# Reading an antibody interface one mutation at a time

The target is a TIGR00251 family protein from *Batrachochytrium dendrobatidis*.

Target sequence: MSKRTASKKCLPRQSNVLVKPSSNPDSPLWISKFADGSIRLNTLVKPGTKVSQVIDIQGDAVGIQIAAVAREGEANAELIQTVADVLKLRKYQVAIVAGHKSRTKVLKIDTLLSIEQIQEMILSSMPQ

Starting binder, an antibody Fv with heavy and light chains, each numbered sequentially from its own first residue: VH: EVQLVESGGGLVQPGGSLRLSCAASGFTFSSFNMSWVRQAPGKGLEWVSVITYRGSTYYADSVKGRFTISRHNSKNTLYLQMNSLRAEDTAVYYCARRHFTFQVWGQGTTVTVSS VL: DIVMTQSPSFLSASVGDRVTITCRASQGIDSFYVAWYQQKPGKAPKLLIYAASNLRSGVPSRFSGSGSGTEFTLTISSLQPEDFATYYCQQSYNYTSVTFGQGTKLEIK

In silico complex, binder last:
């Protein structure tokens, strides 16, 4: 839409941003931001046999397969490592902040990556 | 195993109609944005349309008003209704799972628009 | 629409060669929105590189991408027999108005 059709400048500082509504028309439910600007990632952990990887999106959560481990703490560490590897981050940038004993876990990710960058990295990591 | 399988292509006269289908399997279809991309014989790739996981639809200018993308989530199926077909719509039509990139592709179905 | 123009349109090379394919955008775009695909005859395209320089999981490390602004490149450091294909760049600056380059056909010499 042109600035002339909007005609009024009553809305302060609305710039000529033609891309924003069409850059990502629907926001996914599985990724958002915490108040401090860090990334909130909803995950659903699934048991695997040999490989830890992102496998699907299931509504409001990223489905992540975690290779079989002997102990719950090892599974949480493997989840953190898997996500850090996918996003090319260090382990200390990824933390479980909810659901430590649940298959449904919330991760906090300390990064300068945008939500759009993280979405593309996660979606591009899934096996074919 | 993730798969997209297109069907419904064929020979049609100019002004005719066809409906393409794409059967999806191996992933939660309702969670993903889906798209059609076409390739005319000997030519490059042309994006046609996208439907978001919430059902919002968008079209390339070349097909707007003639083509309709839709989805049936419980059947894991994407559709493309093509009306008022023209010779320049002749192409292989690919179904794709996408975000900013086209990450999973079907093998395509061929549409030929000819007298 | 942003036009993506590839060069060369056709390239003949030998196994082991270093190959570079260039894609020029009609306007400057953030490298995040640029991708590269490989397509073999009779097959669907496959995503190789997203966000200009990130290899998709499972893509051999001999493939690399770079660029910013209006110029983007795909490089194959040591060409293998399975790399003979057509390559496309793609922009998605506008999520609902995607365009591809016209393609670069890479053939064996």
């Amino acid at each position: 839409m042109s600035k002339r059709t909007a005609s009024k400048k009553c809305l302060p500082r609305q710039s000529n941003v033609l891309v924003k509504p069409s850059s990502n028309p629907d926001s996914p439910l599985w990724i958002s931001k915490f108040a401090d600007g860090s990334i909130r990632l909803n995950t659903l952990v699934k048991p695997g046999t040999k490989v830890s990887q992102v496998i699907d999106i299931q509504g409001d959560a990223v489905g992540i397969q975690i290779a079989a481990v002997a102990r719950e703490g090892e599974a949480n560490a493997e989840l953190i490592q898997t996500v850090a590897d996918v996003l090319k981050l260090r382990k200390y940038q990824v933390a479980i902040v909810a659901g430590h004993k649940s298959r449904t876990k919330v991760l906090k990710i300390d990064t300068l990556l945008s939500i759009e960058q993280i979405q593309e990295m996660i979606l591009s990591s899934m096996p074919q | 195993e993730v798969q997209l399988v297109e069907s419904g292509g064929g020979l049609v006269q100019p002004g005719g109609s066809l409906r393409l289908s794409c059967a999806a399997s191996g992933f939660t279809f309702s969670s993903f944005n889906m798209s059609w991309v076409r390739q005319a014989p000997g030519k490059g790739l042309e994006w046609v349309s996208v439907i978001t996981y919430r059902g919002s639809t968008y079209y390339a200018d070349s097909v707007k008003g003639r083509f309709t993308i839709s989805r049936h989530n419980s059947k894991n199926t994407l559709y493309l209704q093509m009306n008022s077909l023209r010779a320049e719509d002749t192409a292989v039509y690919y179904c794709a799972r996408r975000h900013f990139t086209f990450q999973v592709w079907g093998q395509g179905t061929t549409v030929t628009v000819s007298s | 629409d942003i036009v993506m123009t590839q060069s060369p349109s056709f390239l003949s090379a030998s196994v082991g060669d270093r190959v570079t394919i260039t894609c020029r955008a009609s306007q400057g775009i953030d490298s995040f929105y640029v991708a590269w695909y490989q397509q073999k005859p009779g097959k669907a395209p496959k995503l190789l590189i997203y966000a200009a320089s990130n290899l998709r999981s499972g893509v051999p490390s001999r493939f690399s991408g770079s660029g910013s602004g209006t110029e983007f490149t795909l490089t194959i450091s040591s060409l293998q027999p399975e790399d003979f294909a057509t390559y496309y760049c793609q922009q998605s600056y506008n999520y609902t108005s995607v365009t591809f380059g016209q393609g670069t056909k890479l053939e064996i010499k």

Every structure and every effect on binding described here comes from a prediction model, not from a laboratory measurement.

## Step 1: heavy glutamine 103 to phenylalanine

With heavy glutamine 103 to phenylalanine, this binder is predicted to grip the target much worse. Gln103 sits in the heavy chain's third binding loop, CDR-H3. In the template it hydrogen-bonds to the target's Glu120 and rests against the target's Leu123. With Phe103 the model finds no placement it can trust, so there are no new contacts to read. A likely reason is that an aromatic ring cannot replace a polar partner for a charged glutamate. The template stays as it was.

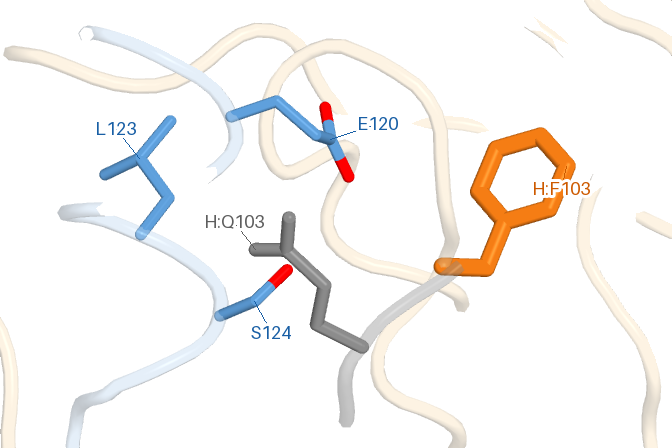
Heavy glutamine 103 to phenylalanine, laid onto the earlier design's pose, with the old side chain in gray, the new one in orange and the target's Glu120, Leu123 and Ser124 in blue. Here and below, any dashes link polar atoms that lie close in one sampled model; a bond that most other predictions lack is treated as absent in the text.

## Step 2: heavy threonine 52 to serine

Introduced into the binder, heavy threonine 52 to serine gives a predicted affinity that is improved. Residue 52 lies in CDR-H2, where Thr52 hydrogen-bonds to the target's Asp26 and touches it. Ser52 keeps both contacts. Nearby, heavy Ser56 gains a hydrogen bond to Asp26, while heavy His99 now touches the target's Glu116 and hydrogen-bonds to the backbone of Glu120. Light Tyr95 loses its contact with the target's Pro25. Perhaps the smaller serine keeps the useful hydroxyl while leaving its neighbors more room. Ser52 is carried forward in the new template.

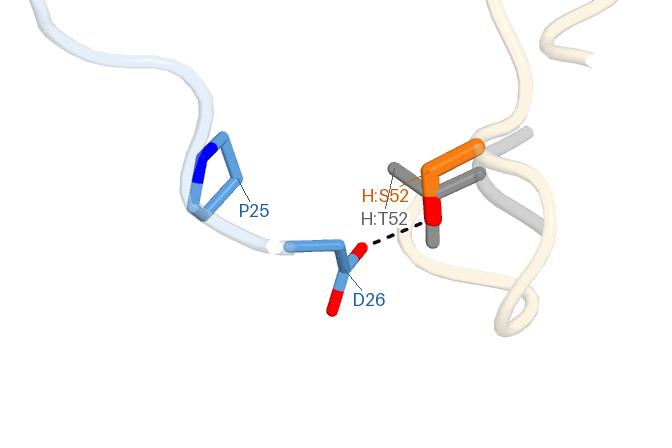
Heavy threonine 52 to serine, with the target's Pro25 and Asp26.

## Step 3: light arginine 56 to threonine

When light arginine 56 to threonine is introduced into the template, predicted binding to the target is weakened. Arg56, in CDR-L2, uses its long side chain to hydrogen-bond to the backbone of the target's Ser124 and Met126, and it also lies against the target's Gln128. Thr56 keeps only slight contact with Ser124. Heavy His99 also loses its hydrogen bond to the backbone of Glu120. The simplest inference is that threonine is too short to span the same stretch of target. Arg56 is retained.

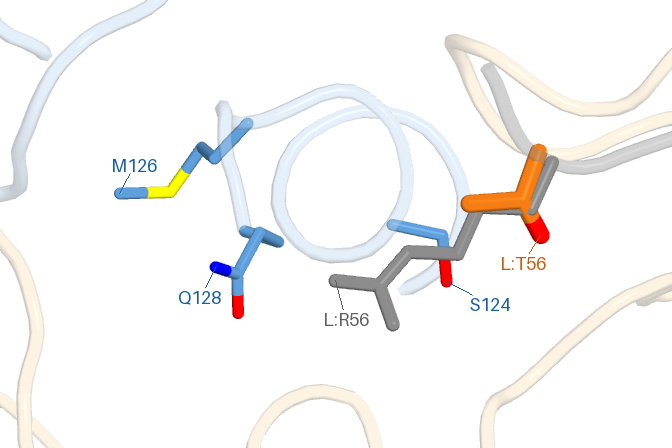
Light arginine 56 to threonine, with the target's Ser124, Met126 and Gln128.

## Step 4: light asparagine 54 to aspartate

With light asparagine 54 to aspartate, this binder is predicted to grip the target much worse. Asn54, in CDR-L2, only grazes the target's Lys88 and Met121. Asp54 forms a salt bridge with Lys88, and light Phe32 and Tyr50 gain contacts with the target's Glu116 and Glu120 respectively. In CDR-H3, however, His99 loses its contact with Glu116 and its hydrogen bond to the Glu120 backbone, and Phe100 no longer touches Glu120. The new charge pair may not repay those losses, though the contacts do not fully explain so large a drop. The template is unchanged.

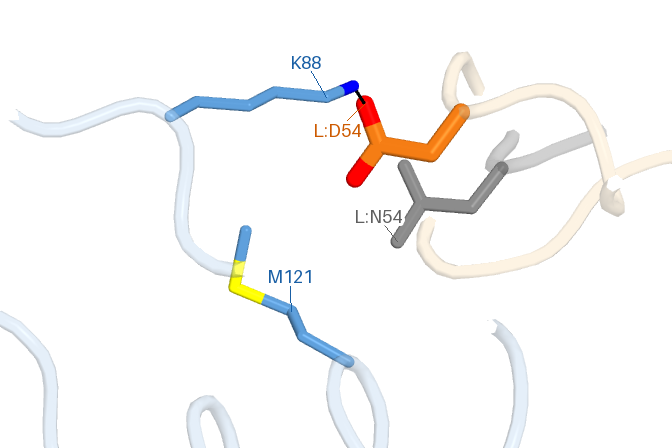
Light asparagine 54 to aspartate, with the target's Lys88 and Met121.

## Step 5: light glycine 28 to arginine

Introduced into the binder, light glycine 28 to arginine gives a predicted affinity that is essentially conserved. Gly28, in CDR-L1, has no side chain to offer and makes only light contact with the target's Leu18 and Val19. Arg28 reaches the target's Asn16, touching it and hydrogen-bonding to its backbone. Meanwhile, heavy Ser56 loses its hydrogen bond to Asp26. The gain and the loss may roughly cancel. With no predicted advantage, Arg28 is not carried forward.

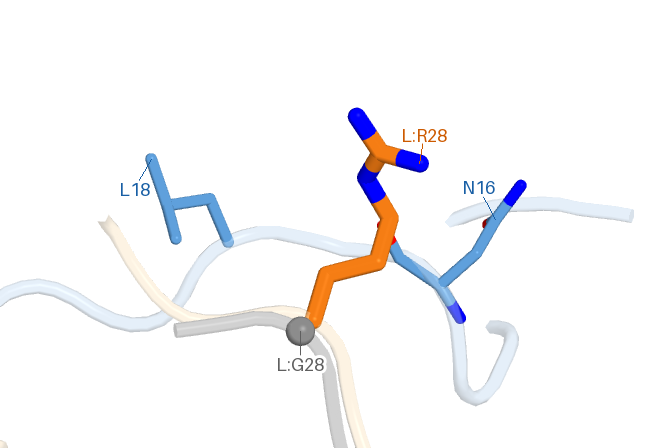
Light glycine 28 to arginine, with the target's Asn16 and Leu18.

## Step 6: heavy phenylalanine 100 to lysine

When heavy phenylalanine 100 to lysine is introduced into the template, predicted binding is greatly weakened. Phe100, in CDR-H3, lies against the target's Glu116 and Glu120, and its backbone hydrogen-bonds to Glu120. Lys100 has no lasting contact with the target, and the whole binder shifts in its predicted pose. His99, Gln103 and light Tyr95 each lose a contact too. Opposite charges alone would suggest that lysine suits two glutamates, so the likelier inference is that this position needs a nonpolar side chain. Phe100 stays.

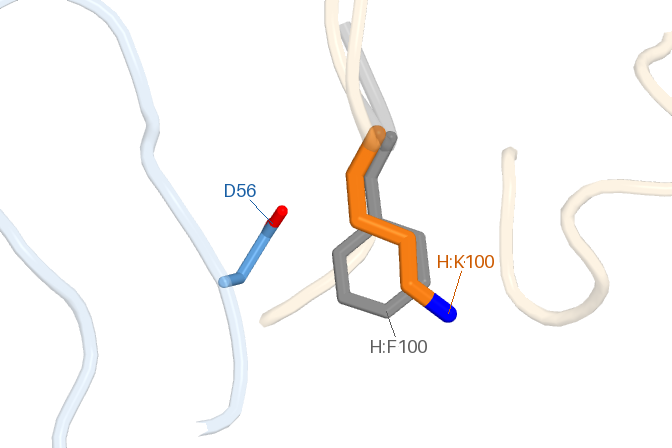
Heavy phenylalanine 100 to lysine, with the old binder laid onto the new pose and the target's Asp56 shown.

## Step 7: heavy serine 52 to asparagine and heavy tyrosine 58 to arginine

With heavy serine 52 to asparagine and heavy tyrosine 58 to arginine together, this binder is predicted to grip the target much worse. Both residues sit in CDR-H2. Ser52 hydrogen-bonds to Asp26 and touches it; Asn52 keeps only the hydrogen bond. Tyr58 rests against the target's Pro25, but Arg58 finds no stable contact. Heavy Arg54 gains a salt bridge with Asp26, while Ser56 loses its hydrogen bond there and His99 loses its contacts with Glu116 and the Glu120 backbone. Losing an aromatic partner for proline may contribute, but the pair cannot be separated here. Neither mutation is kept.

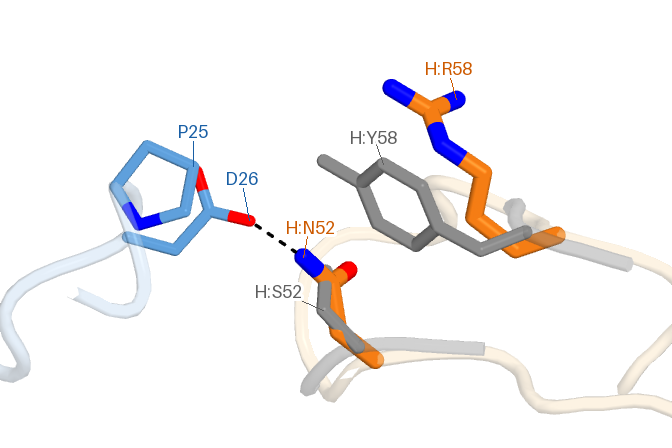
Heavy serine 52 to asparagine and heavy tyrosine 58 to arginine, with the target's Pro25 and Asp26.

## Step 8: heavy arginine 54 to histidine

Introduced into the binder, heavy arginine 54 to histidine gives a predicted affinity that is severely compromised. Arg54, in CDR-H2, lies against Asp26. His54 makes only glancing contact with it, and the predicted pose moves. Ser56 loses its hydrogen bond to Asp26, and His99 again loses its contacts with Glu116 and the Glu120 backbone. Histidine is shorter than arginine and usually carries less positive charge, which plausibly makes it a poorer partner for an aspartate. Arg54 remains in the template.

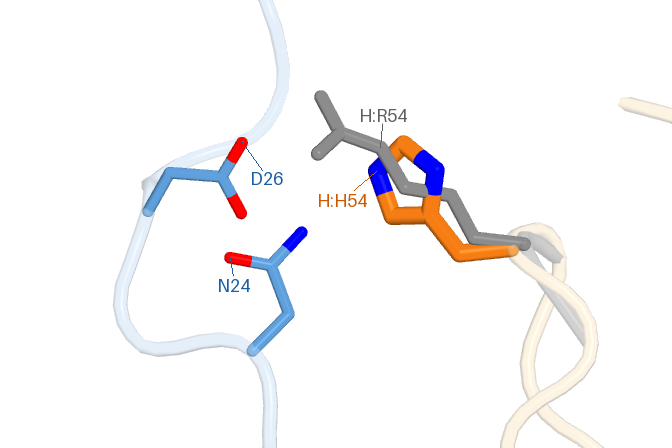
Heavy arginine 54 to histidine, with the old binder laid onto the new pose and the target's Asn24 and Asp26 shown.

## Step 9: light glycine 28 to aspartate and light tyrosine 93 to threonine

When light glycine 28 to aspartate and light tyrosine 93 to threonine are introduced into the template, predicted binding is left about the same. Asp28, in CDR-L1, hydrogen-bonds to the target's Ser15, touches Val17 and Leu18, and pairs backbone to backbone with Val19. In CDR-L3, Tyr93 touches the target's Val19 and Lys20 and hydrogen-bonds to the Lys20 backbone. Thr93 keeps only the Val19 contact, but gains a backbone pairing with Ser22. His99 loses its hydrogen bond to the Glu120 backbone. New contacts may offset the smaller side chain at 93, though the separate effects are unknown. The template does not change.

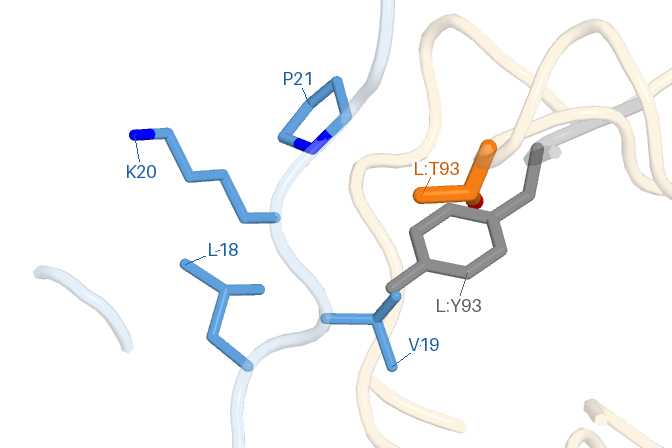
Light tyrosine 93 to threonine, with the target's Leu18, Val19, Lys20 and Pro21.

## Step 10: heavy phenylalanine 27 to threonine and heavy arginine 97 to asparagine

With heavy phenylalanine 27 to threonine and heavy arginine 97 to asparagine, this binder is predicted to grip the target much worse. Residue 27, in CDR-H1, only skims the target's Asp56 before and after. Arg97, in CDR-H3, has a slight contact with Met126 that Asn97 loses. The clearer change is at heavy Thr28, whose backbone and side-chain hydrogen bonds to Asp56 both vanish. Replacing bulky Phe27 may disturb its neighbor Thr28, but neither mutation can be blamed alone. Both are dropped.

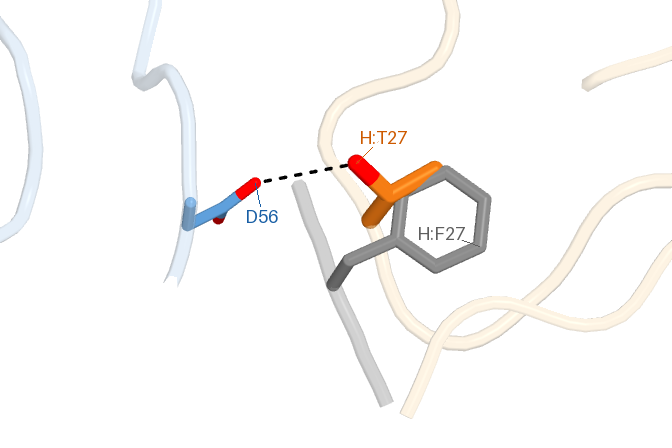
Heavy phenylalanine 27 to threonine, with the target's Asp56.

## Step 11: heavy serine 52 to valine

Introduced into the binder, heavy serine 52 to valine gives a predicted affinity that is compromised. Ser52 hydrogen-bonds to Asp26 and touches it. Val52 still touches Asp26, but the hydrogen bond is gone. The pose shifts, and His99 loses its contacts with Glu116 and the Glu120 backbone. Valine has no polar group to offer a charged aspartate, which is a probable reason for the drop. Ser52 stays in the template.

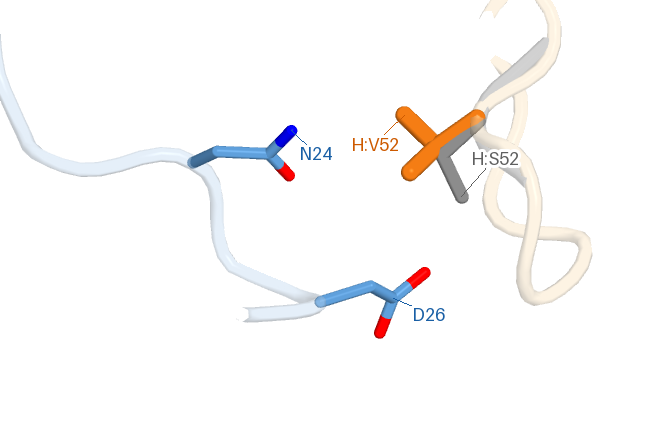
Heavy serine 52 to valine, with the old binder laid onto the new pose and the target's Asn24 and Asp26 shown.

## Step 12: heavy threonine 101 to serine

When heavy threonine 101 to serine is introduced into the template, predicted binding is improved. Thr101, in CDR-H3, hydrogen-bonds to Glu120 through both backbone and side chain, and its side chain also bonds to Ser124. Ser101 keeps all of these, giving up only its closer packing against Glu120. Heavy Gln103 gains a hydrogen bond to Ser124, and light Asp30 gains one to the target's Gln117. Removing a methyl group while keeping the hydroxyl may ease the fit. Ser101 joins Ser52 in the new template.

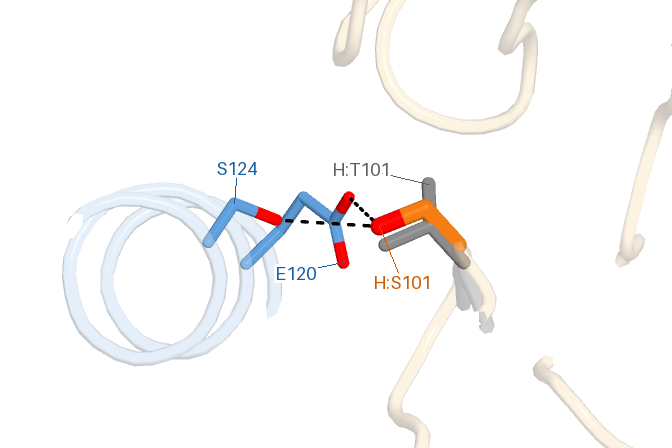
Heavy threonine 101 to serine, with the target's Glu120 and Ser124.

## Step 13: heavy serine 52 to asparagine and light alanine 51 to tyrosine

With heavy serine 52 to asparagine and light alanine 51 to tyrosine, this binder is predicted to grip the target much worse. Ser52 hydrogen-bonds to Asp26, while small Ala51, in CDR-L2, lightly brushes Glu120 and Met121. The model reaches no dependable placement for the double mutant, so its contacts cannot explain the result. Tyrosine's bulk may be hard to fit where alanine sat, but the two effects are not separated. The template is kept.

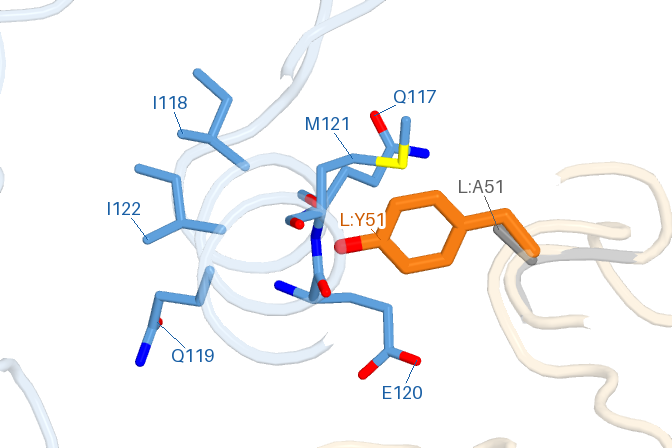
Light alanine 51 to tyrosine, laid onto the earlier design's pose, with the target's residues from Gln117 to Ile122.

## Step 14: heavy phenylalanine 100 to leucine and light tyrosine 93 to tryptophan

Introduced into the binder, heavy phenylalanine 100 to leucine and light tyrosine 93 to tryptophan give a predicted affinity that is improved. Leu100 preserves the contacts of Phe100 with Glu116 and Glu120, including the backbone hydrogen bond to Glu120. Tyr93 has no lasting contact in this template, whereas Trp93 lies across the target's Leu18, Val19, Lys20 and Pro21. Its side chain hydrogen-bonds to the Val19 backbone, and its own backbone bonds to Lys20. Tryptophan's large aromatic surface plausibly suits this stretch, but the gain belongs to the pair. Both mutations enter the new template.

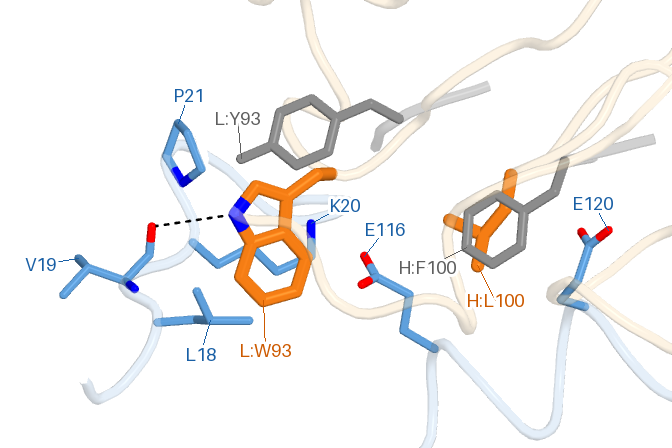
Light tyrosine 93 to tryptophan and heavy phenylalanine 100 to leucine, with the target's Leu18, Val19, Lys20, Pro21, Glu116 and Glu120.

## Step 15: heavy arginine 97 to asparagine and light tyrosine 50 to arginine

When heavy arginine 97 to asparagine and light tyrosine 50 to arginine are introduced into the template, predicted binding is greatly weakened. Arg97 makes only slight contact with Met126. Tyr50, a light-chain framework residue, rests against Met121 and Ser124. The model gives no reliable placement for the mutant, so the contacts offer no direct explanation. Swapping an aromatic ring for a charged chain beside a methionine may be costly, though Asn97 could contribute. Neither is carried forward.

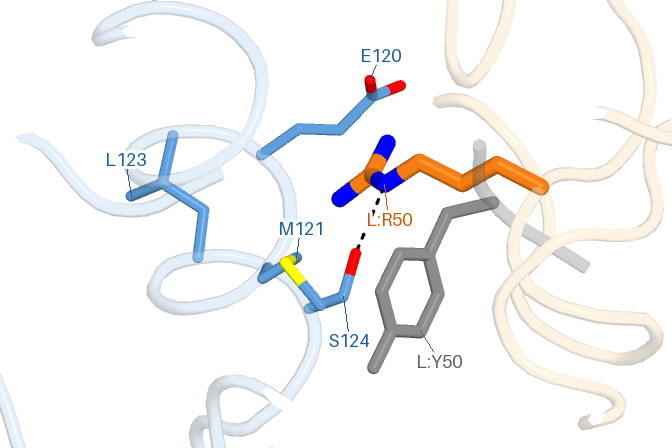
Light tyrosine 50 to arginine, with the target's Glu120, Met121, Leu123 and Ser124.

## Step 16: heavy glutamine 103 to threonine

With heavy glutamine 103 to threonine, this binder is predicted to grip the target about the same. Gln103 hydrogen-bonds to Glu120 and Ser124 and touches Leu123 and Ser124. Thr103 retains only contact with Ser124, and heavy Ser101 loses its hydrogen bond to Ser124. Light Asn54 gains contact with Met121. Ser101 still hydrogen-bonds to Glu120, which may soften the loss of Gln103's bond. The template keeps Gln103.

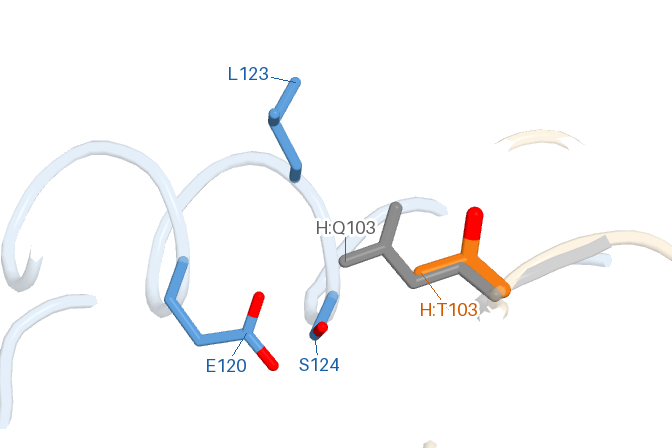
Heavy glutamine 103 to threonine, with the target's Glu120, Leu123 and Ser124.

## The final design

The best design overall is the template from step 14. It carries heavy Ser52, Leu100 and Ser101 and light Trp93, and its predicted binding is far better than that of the starting binder.

Final binder: VH: EVQLVESGGGLVQPGGSLRLSCAASGFTFSSFNMSWVRQAPGKGLEWVSVISYRGSTYYADSVKGRFTISRHNSKNTLYLQMNSLRAEDTAVYYCARRHLSFQVWGQGTTVTVSS VL: DIVMTQSPSFLSASVGDRVTITCRASQGIDSFYVAWYQQKPGKAPKLLIYAASNLRSGVPSRFSGSGSGTEFTLTISSLQPEDFATYYCQQSWNYTSVTFGQGTKLEIK

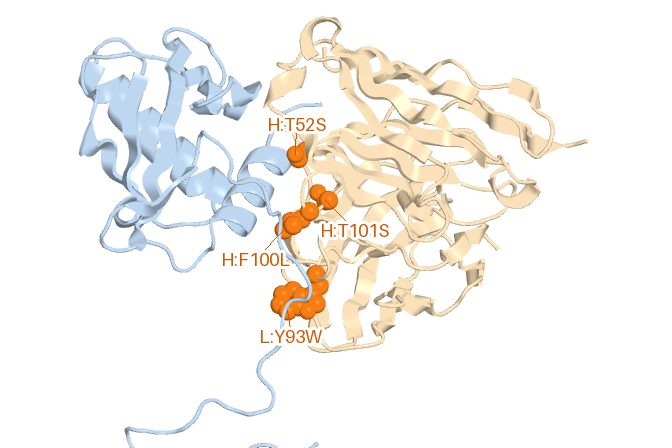
The whole final complex, with the target in pale blue, the binder in pale orange and the side chains that differ from the start as orange spheres.

## What this target wants from a binder

The predictions favor a small hydroxyl side chain at heavy 52, facing the target's Asp26. Serine does better than threonine, and valine does worse. Asparagine appears only in poor pairs, so its own effect is unsettled. Beside it, heavy Arg54 is worth keeping over histidine.

Against the target's Glu116 and Glu120, the predictions favor a nonpolar residue at heavy 100. Lysine fares badly despite its opposite charge, while leucine succeeds alongside light Trp93. Serine is favored at heavy 101, where it keeps the hydrogen bonds to Glu120 and Ser124. At heavy 103, glutamine and threonine are about equal, but phenylalanine is best avoided.

On the light chain, a broad aromatic at 93 looks promising along the target's Leu18 to Pro21, though tryptophan was tested only with Leu100. Arg56 is favored for its reach to the backbone near Ser124. Aspartate at 54 is best avoided, even though it pairs with Lys88. Position 28 appears tolerant, with no predicted gain from arginine, or from aspartate paired with Thr93.

Doubt remains wherever mutations came together: heavy 27, 58 and 97, and light 50 and 51. Until they are tested singly, the cautious choice is to leave them alone. The broader lesson is that a new contact, even a salt bridge, is no guarantee of a predicted gain if contacts elsewhere are lost.